Designing a minibinder against bacterial L-asparaginase 1

The target is bacterial L-asparaginase 1: MRHLTLITTGGTIEKTFNESSGAMENTHSVLPRMLRRIRLVDTRVNVIELMSKDSLLMTDDDRRRIADAVHAAGGGPGLVTESTGIVVLHGTDTLALTGEALHARFPEPRVPIILTGAMRPFEMTRSDALQNLTESLFAAGVLGPGVYCVAHGRALPFPGVEKDREARTFARRAGA

The starting binder is: MKVTPFNSIDQDGNRSLFIVVTRVDPETGEETIEKFYKPLSPDERKSDFSDEFLRKIAEEVLG

Co-folded model of the target and the binder:
């Protein structure tokens, strides 16, 4: 039995379209809809609703709050935990900053700690949201301990992950 | 002792508070984490539980 903790922080991966305002918003999560589209066998998912923020607006205190939630889910060494893997849903613009902060805080975690996000919201055509969520939930059961960005068919270990804005994906820095 | 509640929803749709208690050993500085779930009835919300109430529950559960 896999026991996954899914920590939500906002970002395009969670955005829903507000028909009244005509805007994409973080006021209601699409996460339950995405999870219903994913078949998981022998798996328990606990969703922790931590915050809902545009990652460009996140402060150092916000990233500390994320690290505290990861710690509580059992991300640190020598901790007793029910989680066998941790997935953090995060906006893509500063996902790498949070990943570096998590790697610095948990250099030797007991479980995989995964960050993911989406370049396009779930409700738009050619969205990567469901793909990246599905890949992250799978990766949390197969990767060894570490901090990773999982998206677009790849698992990139921290440190040394950055957003490649031209390619609209994530990559490791040269020499990382 | 730090007590932090989170909303939790399992795959069956059951709502709970996921309550995390962090303690620091005053002699070693080591952190320990203990966790438990408080099931929520349909009309209960995280905001219904004060910090003081959560601390008392944690003390009763953890001794």
């Amino acid at each position: 039995m896999r026991h996954l903790t899914l920590i939500t922080t906002g970002g395009t991966i969670e955005k829903t379209f507000n028909e009244s305002s005509g805007a994409m918003e973080n006021t209601h999560s699409v996460l339950p809809r995405m999870l219903r589209r994913i078949r998981l066998v022998d798996t328990r998912v606990n969703v922790i609703e931590l915050m809902s923020k545009d990652s460009l607006l996140m402060t150092d205190d916000d990233r500390r709050r994320i690290a505290d939630a990861v710690h509580a889910a059992g991300g640190g060494p020598g901790l007793v935990t029910e989680s066998t893997g941790i997935v953090v849903l995060h906006g893509t613009d500063t996902l790498a900053l949070t990943g570096e902060a998590l790697h610095a805080r948990f250099p030797e975690p007991r479980v995989p700690i995964i960050l993911t996000g989406a370049m396009r919201p779930f409700e738009m055509t050619r969205s990567d949201a469901l793909q990246n969520l599905t890949e992250s939930l799978f990766a949390a059961g197969v990767l060894g301990p570490g901090v990773y960005c999982v998206a677009h068919g790849r698992a990139l270990p921290f440190p040394g992950v950055e957003k490649d804005r031209e390619a609209r994906t994530f990559a490791r820095r040269a020499g990382a | 002792m730090k007590v932090t509640p989170f909303n939790s929803i399992d795959q069956d749709g059951n709502r709970s508070l996921f309550i995390v208690v962090t303690r620091v050993d005053p002699e070693t500085g080591e952190e320990t984490i203990e966790k438990f779930y408080k099931p929520l009835s349909p009309d209960e919300r995280k905001s219904d539980f004060s910090d003081e109430f959560l601390r008392k529950i944690a003390e009763e559960v953890l001794g």

All structures and binding outcomes here are computed predictions, not measurements.

1. The first candidate mutates Ile9 to Tyr in the binder's first strand. The starting design has no reliable placement on the target, so Ile9's contacts are unknown. Is this a good idea or a bad one for binding? Prediction: A good idea; predicted affinity rises sharply. Tyr9 rests against target Pro32, Val47 and Glu49, and its backbone hydrogen bonds to that of Val47. The broad ring probably anchors a pairing between binder and target strands. This candidate becomes the current lead.

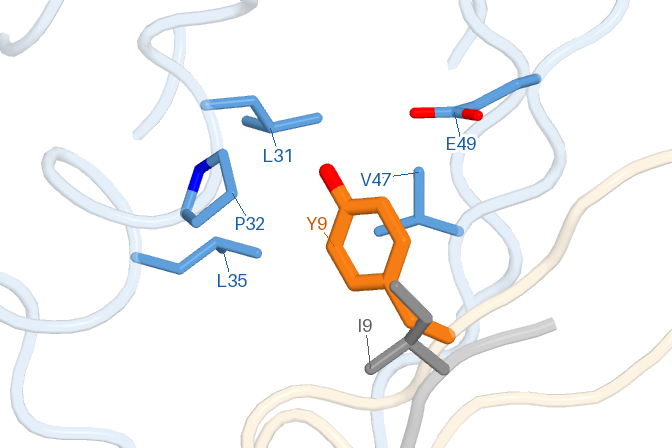
Ile9 to Tyr, with the old side chain in gray, the new one in orange, and target Leu31, Pro32, Leu35, Val47 and Glu49 in blue. In every panel, a dashed line is a polar contact in that particular model; the text follows the consensus of the predictions, so the two can differ.

2. Binder Phe6, also in the first strand, lies against target Ile48 and Leu50. What happens to binding in the Phe6 to Leu candidate? Prediction: It is expected to go up. Leu6 keeps both contacts, and binder Ile33 gains one with target Asp68. A smaller, branched side chain may fit this hydrophobic pair more comfortably than a flat ring. The mutation is carried forward.

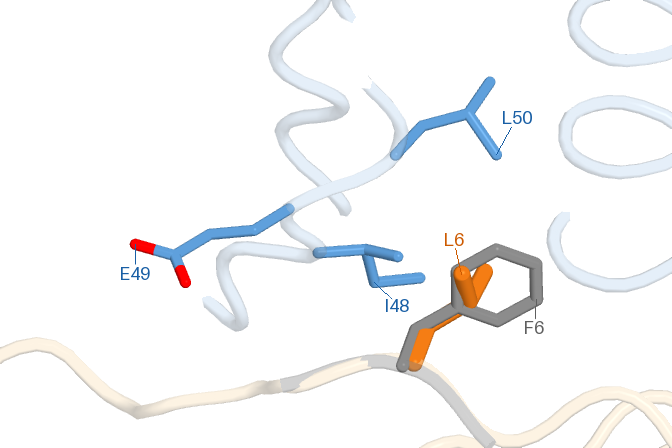
Phe6 to Leu, beside target Ile48, Glu49 and Leu50.

3. In the binder's third strand, Ile33 meets Asp68, His71 and Ala72 on a target helix. Does Ile33 to Leu help or hurt? Prediction: It hurts modelled binding. Leu33 reaches only His71, and binder Lys35 loses a hydrogen bond to the backbone of target Ala72. Isoleucine branches closer to the backbone than leucine, a shape that seems to match this helix better. Ile33 stays.

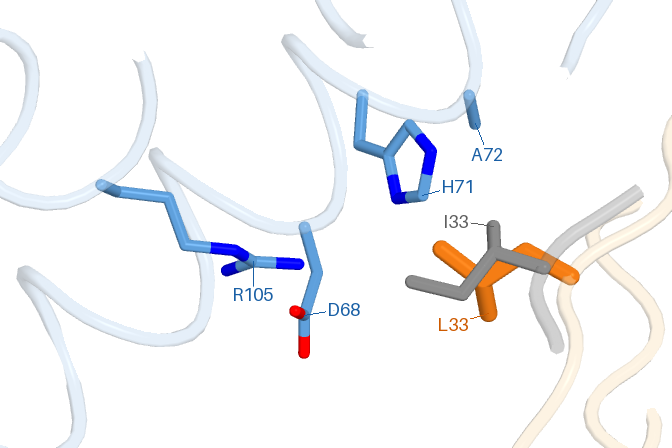
Ile33 to Leu, with target Asp68, His71, Ala72 and Arg105.

4. Binder Tyr9 contacts target Pro32, Val47 and Glu49. After mutating Tyr9 to Gln, does binding go down? Prediction: Yes, computed binding goes down. Gln9 preserves the backbone hydrogen bond with Val47 but gives up the packing, and binder Lys35 loses its bond to target Ala72. Backbone pairing apparently cannot make up for the surface a ring covers. The current lead keeps Tyr9.

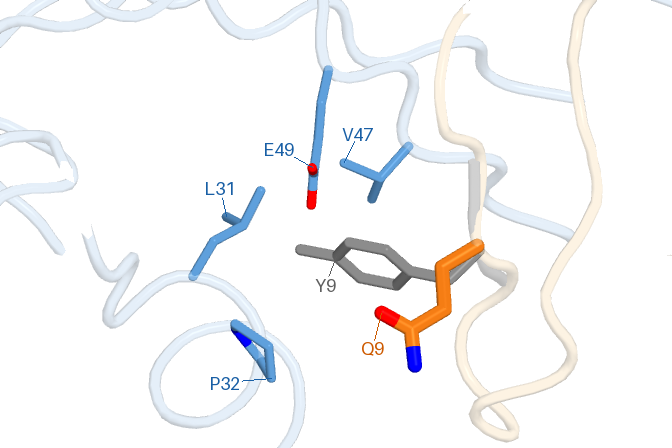
Tyr9 to Gln, near target Leu31, Pro32, Val47 and Glu49.

5. Val20, in the binder's second strand, touches target Ala72. Does Val20 to Ile tighten or loosen the complex? Prediction: It tightens the modelled complex. Ile20 reaches target Ala69 as well as Ala72, so the extra carbon probably fills space above these small helix residues. The gain comes even though binder Asn7 stops packing against target Glu49, binder Lys35 loses its bond to Ala72, and binder Lys2 approaches the similarly charged target Arg64. Ile20 joins the current lead.

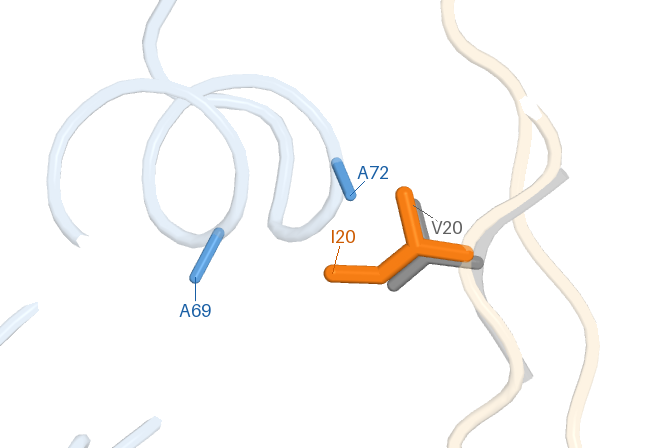
Val20 to Ile, facing target Ala69 and Ala72.

6. Asn7, in the binder's first strand, shares a backbone hydrogen bond with target Glu49. How does Asn7 to Tyr alter the way the binder recognises the target? Prediction: Modelled recognition worsens greatly. The backbone bond survives, but binder Leu6 leaves target Leu50, and binder Phe18 leaves target Ile48 and Ala72. New contacts from binder Leu6 to target Ala69 and binder Lys35 to target Ala72 do not compensate. The cost seems to lie in disturbed packing nearby. Asn7 is retained.

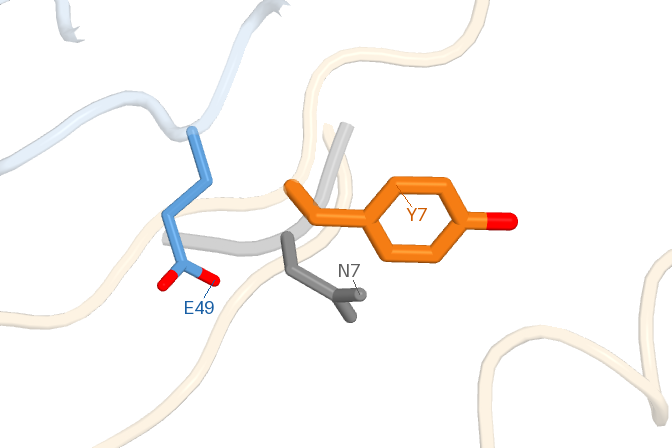
Asn7 to Tyr, opposite target Glu49.

7. Binder Leu6 sits against target Ile48 and Leu50. Is Leu6 to Trp a good idea or a bad one? Prediction: A bad idea; predicted binding drops steeply. Trp6 contacts target Ile48 and Glu49 but no longer Leu50. The double ring may be too bulky to settle where leucine does. The current lead is unchanged.

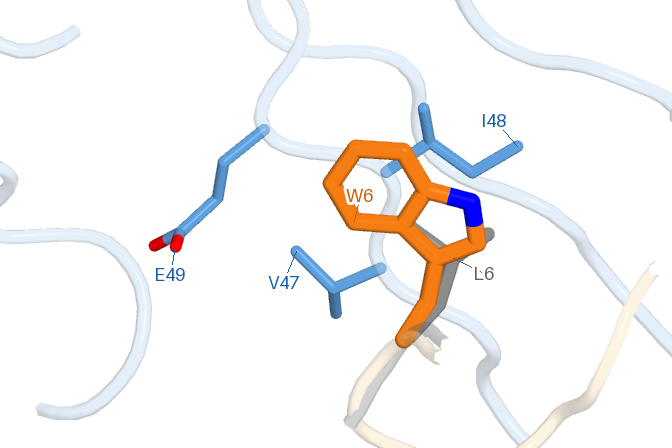
Leu6 to Trp, with target Val47, Ile48 and Glu49 and the old binder overlaid on the new pose.

8. Mutating binder Leu6 to Met replaces the side chain touching target Ile48 and Leu50 with a hydrophobic one of similar size. What happens to binding? Prediction: It is expected to fall a long way. Met6 holds only Ile48. Hydrophobicity alone appears insufficient, and a flexible, unbranched chain may lack the shape to span both residues. Leu6 stays.

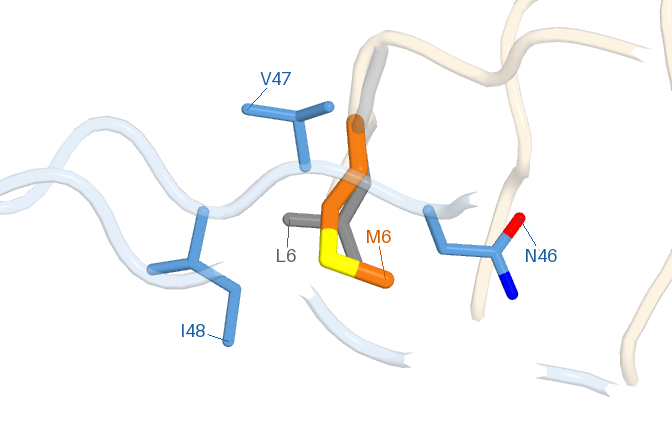
Leu6 to Met, with target Asn46, Val47 and Ile48 and the old binder overlaid on the new pose.

9. Binder Leu6 to His offers the same target pair, Ile48 and Leu50, a small polar ring. Does it help or hurt? Prediction: It hurts computed binding. His6 keeps only Ile48, and the binder shifts. The backbone of its Asn7 switches from target Glu49 to Val47, its Ser8 hydrogen bonds to target Arg44 and Asn46, and its Tyr9 leaves target Pro32. This suggests that Leu6 helps hold the strands in register. The mutation is set aside.

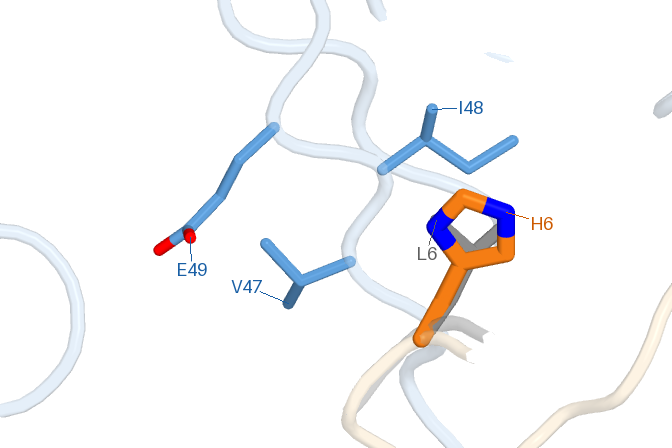
Leu6 to His, with target Val47, Ile48 and Glu49 and the old binder overlaid on the new pose.

10. Ser8, in the binder's first strand, only grazes target Val47 and Ile48. After mutating Ser8 to Ala, does binding go down? Prediction: No, predicted binding stays about level. Ala8 settles against Ile48, but this small contact seems to add little, and losing the hydroxyl seems to cost little. The current lead keeps Ser8.

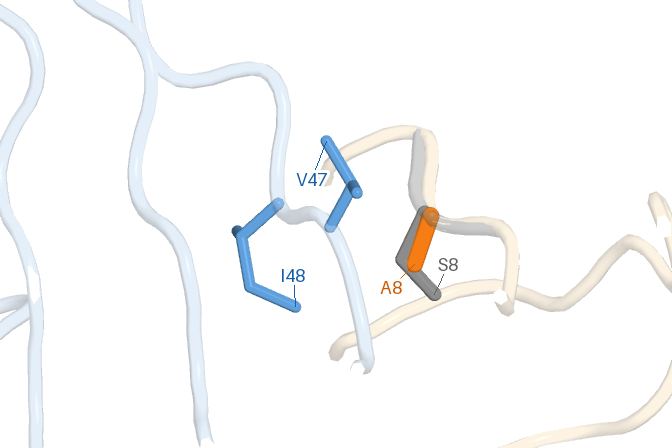
Ser8 to Ala, beside target Val47 and Ile48.

11. Further along that binder strand, Asp10 makes only slight contact with target Arg44, Val45 and Asn46. Does Asp10 to Asn tighten or loosen the complex? Prediction: Neither; the modelled complex is about as tight. Asn10 still brushes Val45 and Asn46. The negative charge apparently contributes little in this design, despite the nearby arginine. Asp10 remains.

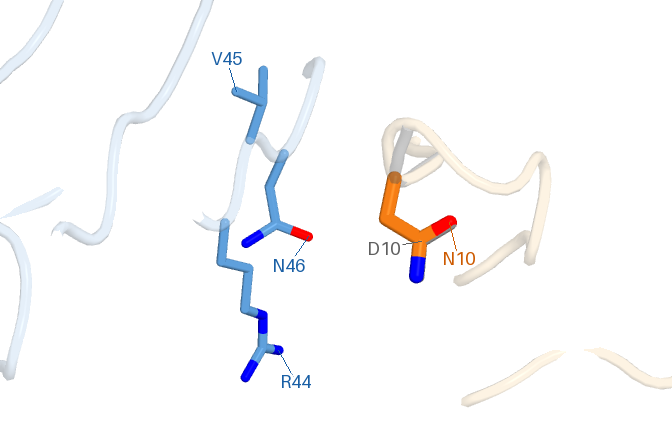
Asp10 to Asn, with target Arg44, Val45 and Asn46.

12. Phe18, in the binder's second strand, bridges Ile48 on the target strand and Ala72 on the target helix. How does Phe18 to Gln alter recognition? Prediction: Computed recognition becomes much worse. Gln18 touches only Ile48, and binder Ile20 loses target Ala69. Binder Asn7 gains packing with target Glu49 and binder Tyr37 a hydrogen bond to target Asn46, but these probably cannot replace a large nonpolar ring between strand and helix. Phe18 is kept.

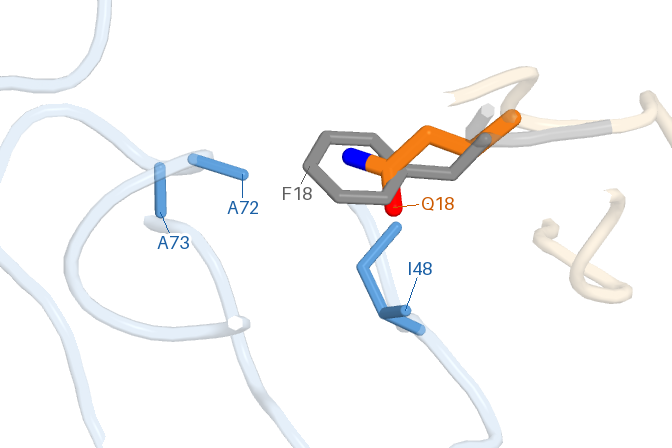
Phe18 to Gln, facing target Ile48, Ala72 and Ala73.

13. Gln11, in a binder loop, hydrogen bonds to the backbone of target Thr43 and Val45 and lies against Arg44 and Val45. Is Gln11 to Asn a good idea or a bad one? Prediction: Neither, really; predicted binding holds steady. Asn11 retains the hydrogen bonds, including backbone pairing with Val45, and loses only the Arg44 packing. The shorter amide seems an adequate substitute, but the current lead keeps Gln11.

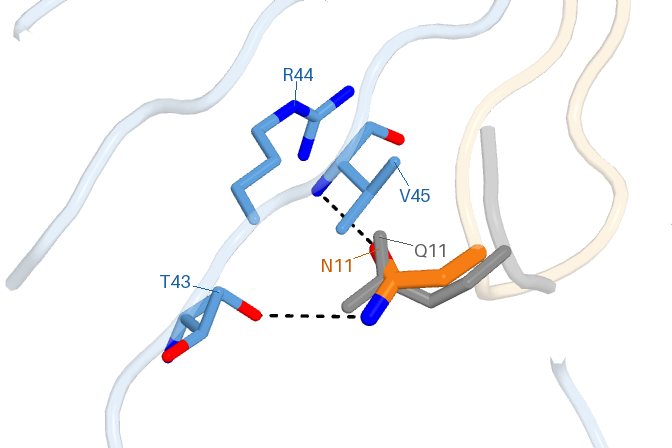
Gln11 to Asn, alongside target Thr43, Arg44 and Val45.

14. Binder Leu6 to Arg puts a long, positively charged side chain where leucine meets target Ile48 and Leu50. What happens to binding? Prediction: It is expected to drop sharply. The binder adopts a different pose, in which Arg6 contacts only Ile48. Charge probably suits this hydrophobic patch poorly, and the Leu50 contact disappears as it does with Trp, Met and His. Leu6 is retained.

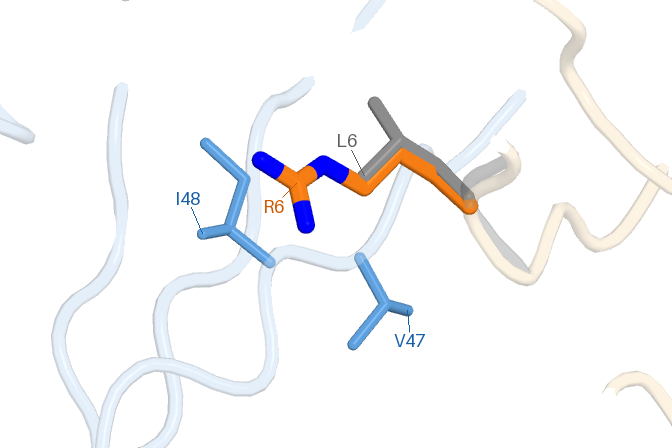
Leu6 to Arg, with target Val47 and Ile48 and the old binder overlaid on the new pose.

15. Binder Gln11 to Met removes the amide that bonds to the backbone of target Thr43 and Val45. Does it help or hurt? Prediction: Neither; modelled binding is much the same. Met11 loses the hydrogen bonds and rests against target Leu35 and Val45. Nonpolar contact may offset the loss, or this loop position may simply matter little. Gln11 stays.

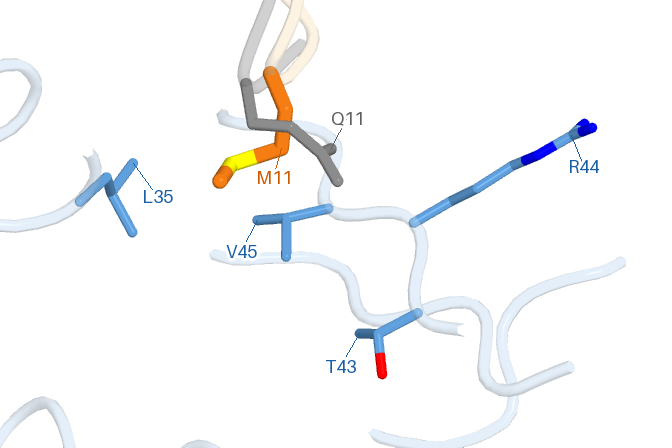
Gln11 to Met, with target Leu35, Thr43, Arg44 and Val45.

16. Lys35, in the binder's third strand, contacts target Ala72 and forms a salt bridge with target Glu82. After mutating Lys35 to Gly, does binding go down? Prediction: No, predicted binding goes up instead. Gly35 scarcely reaches target Ala72 and Val80, but binder Phe18 gains target Ala73, while binder Glu34 meets target Gly78 and hydrogen bonds to the backbone of Leu79. Removing the long side chain may let the strand settle against this target loop. Like charges also separate: binder Lys2 from target Arg64, and binder Glu31 from target Asp68. Gly35 enters the current lead.

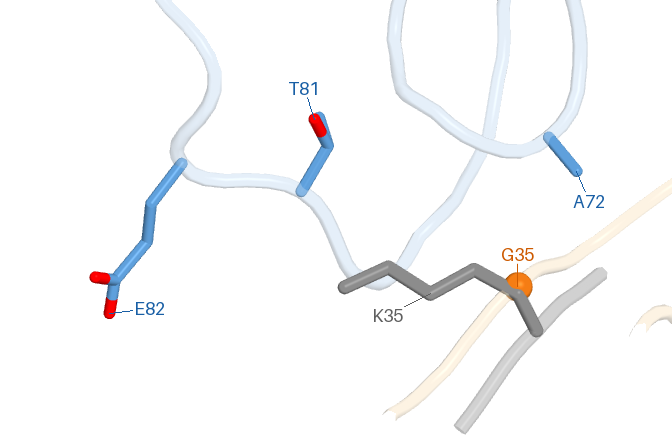
Lys35 to Gly, near target Ala72, Thr81 and Glu82.

17. Binder Asn7 still pairs with target Glu49 through the backbone. Does Asn7 to Phe tighten or loosen the complex? Prediction: Neither; computed binding is essentially unchanged. Phe7 keeps that bond and lies against Glu49. Binder Ser8 and Phe36 gain packing with target Ile48 and Leu79 respectively, while binder Glu34 loses target Gly78. The contacts do not explain why Phe is tolerated when Tyr is so costly; either the missing hydroxyl or the presence of binder Gly35 could matter. Asn7 stays.

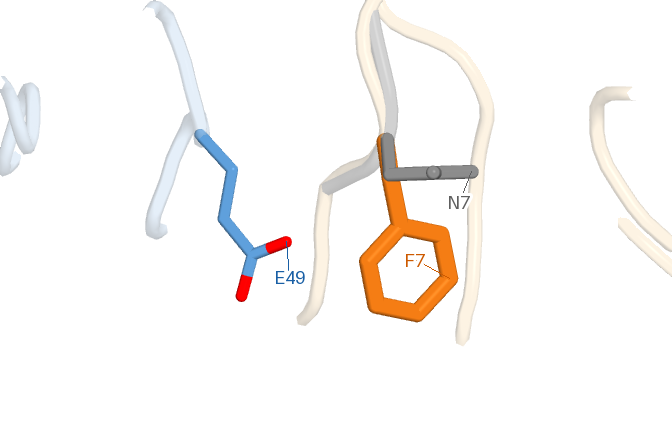
Asn7 to Phe, opposite target Glu49.

The best design overall is candidate 16, which combines Ile9 to Tyr, Phe6 to Leu, Val20 to Ile and Lys35 to Gly. Its interface is modelled with confidence, and it is predicted to bind far better than the start.

Its sequence is: MKVTPLNSYDQDGNRSLFIIVTRVDPETGEETIEGFYKPLSPDERKSDFSDEFLRKIAEEVLG

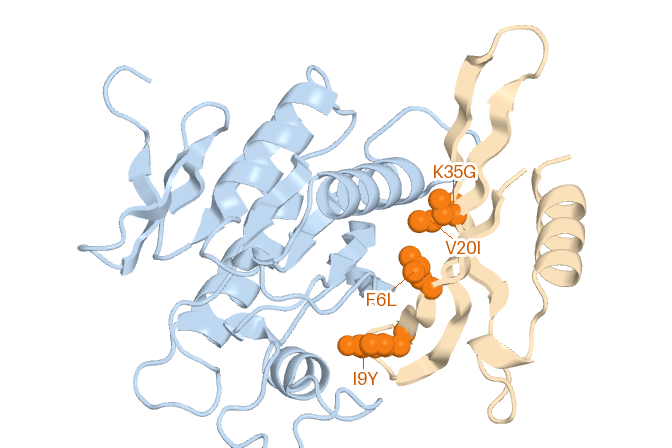
The whole final complex, with the target in pale blue, the binder in pale orange, and side chains that differ from the start as orange spheres.

Against this target, the predictions favor a binder whose first strand and following loop pair with the target backbone at Val45, Val47 and Glu49, while its other strands cover the helix around target Ala72. On the first strand, they favor leucine at binder position 6, spanning target Ile48 and Leu50, and a tyrosine ring at position 9, reaching target Pro32. Over the helix, they favor a nonpolar ring at binder position 18 and isoleucine at 20 and 33. Glycine is preferred to lysine at binder position 35, even at the price of a salt bridge.

Binder positions 8, 10 and 11 tolerate the substitutions tried, suggesting that well-fitted packing matters more here than individual polar side chains. The predictions disfavor glutamine in place of the binder's rings at 9 and 18, leucine at 33, and tyrosine at 7, at least alongside Lys35. Binder position 6 is especially selective: aromatic, unbranched and positively charged alternatives to leucine all weaken predicted binding.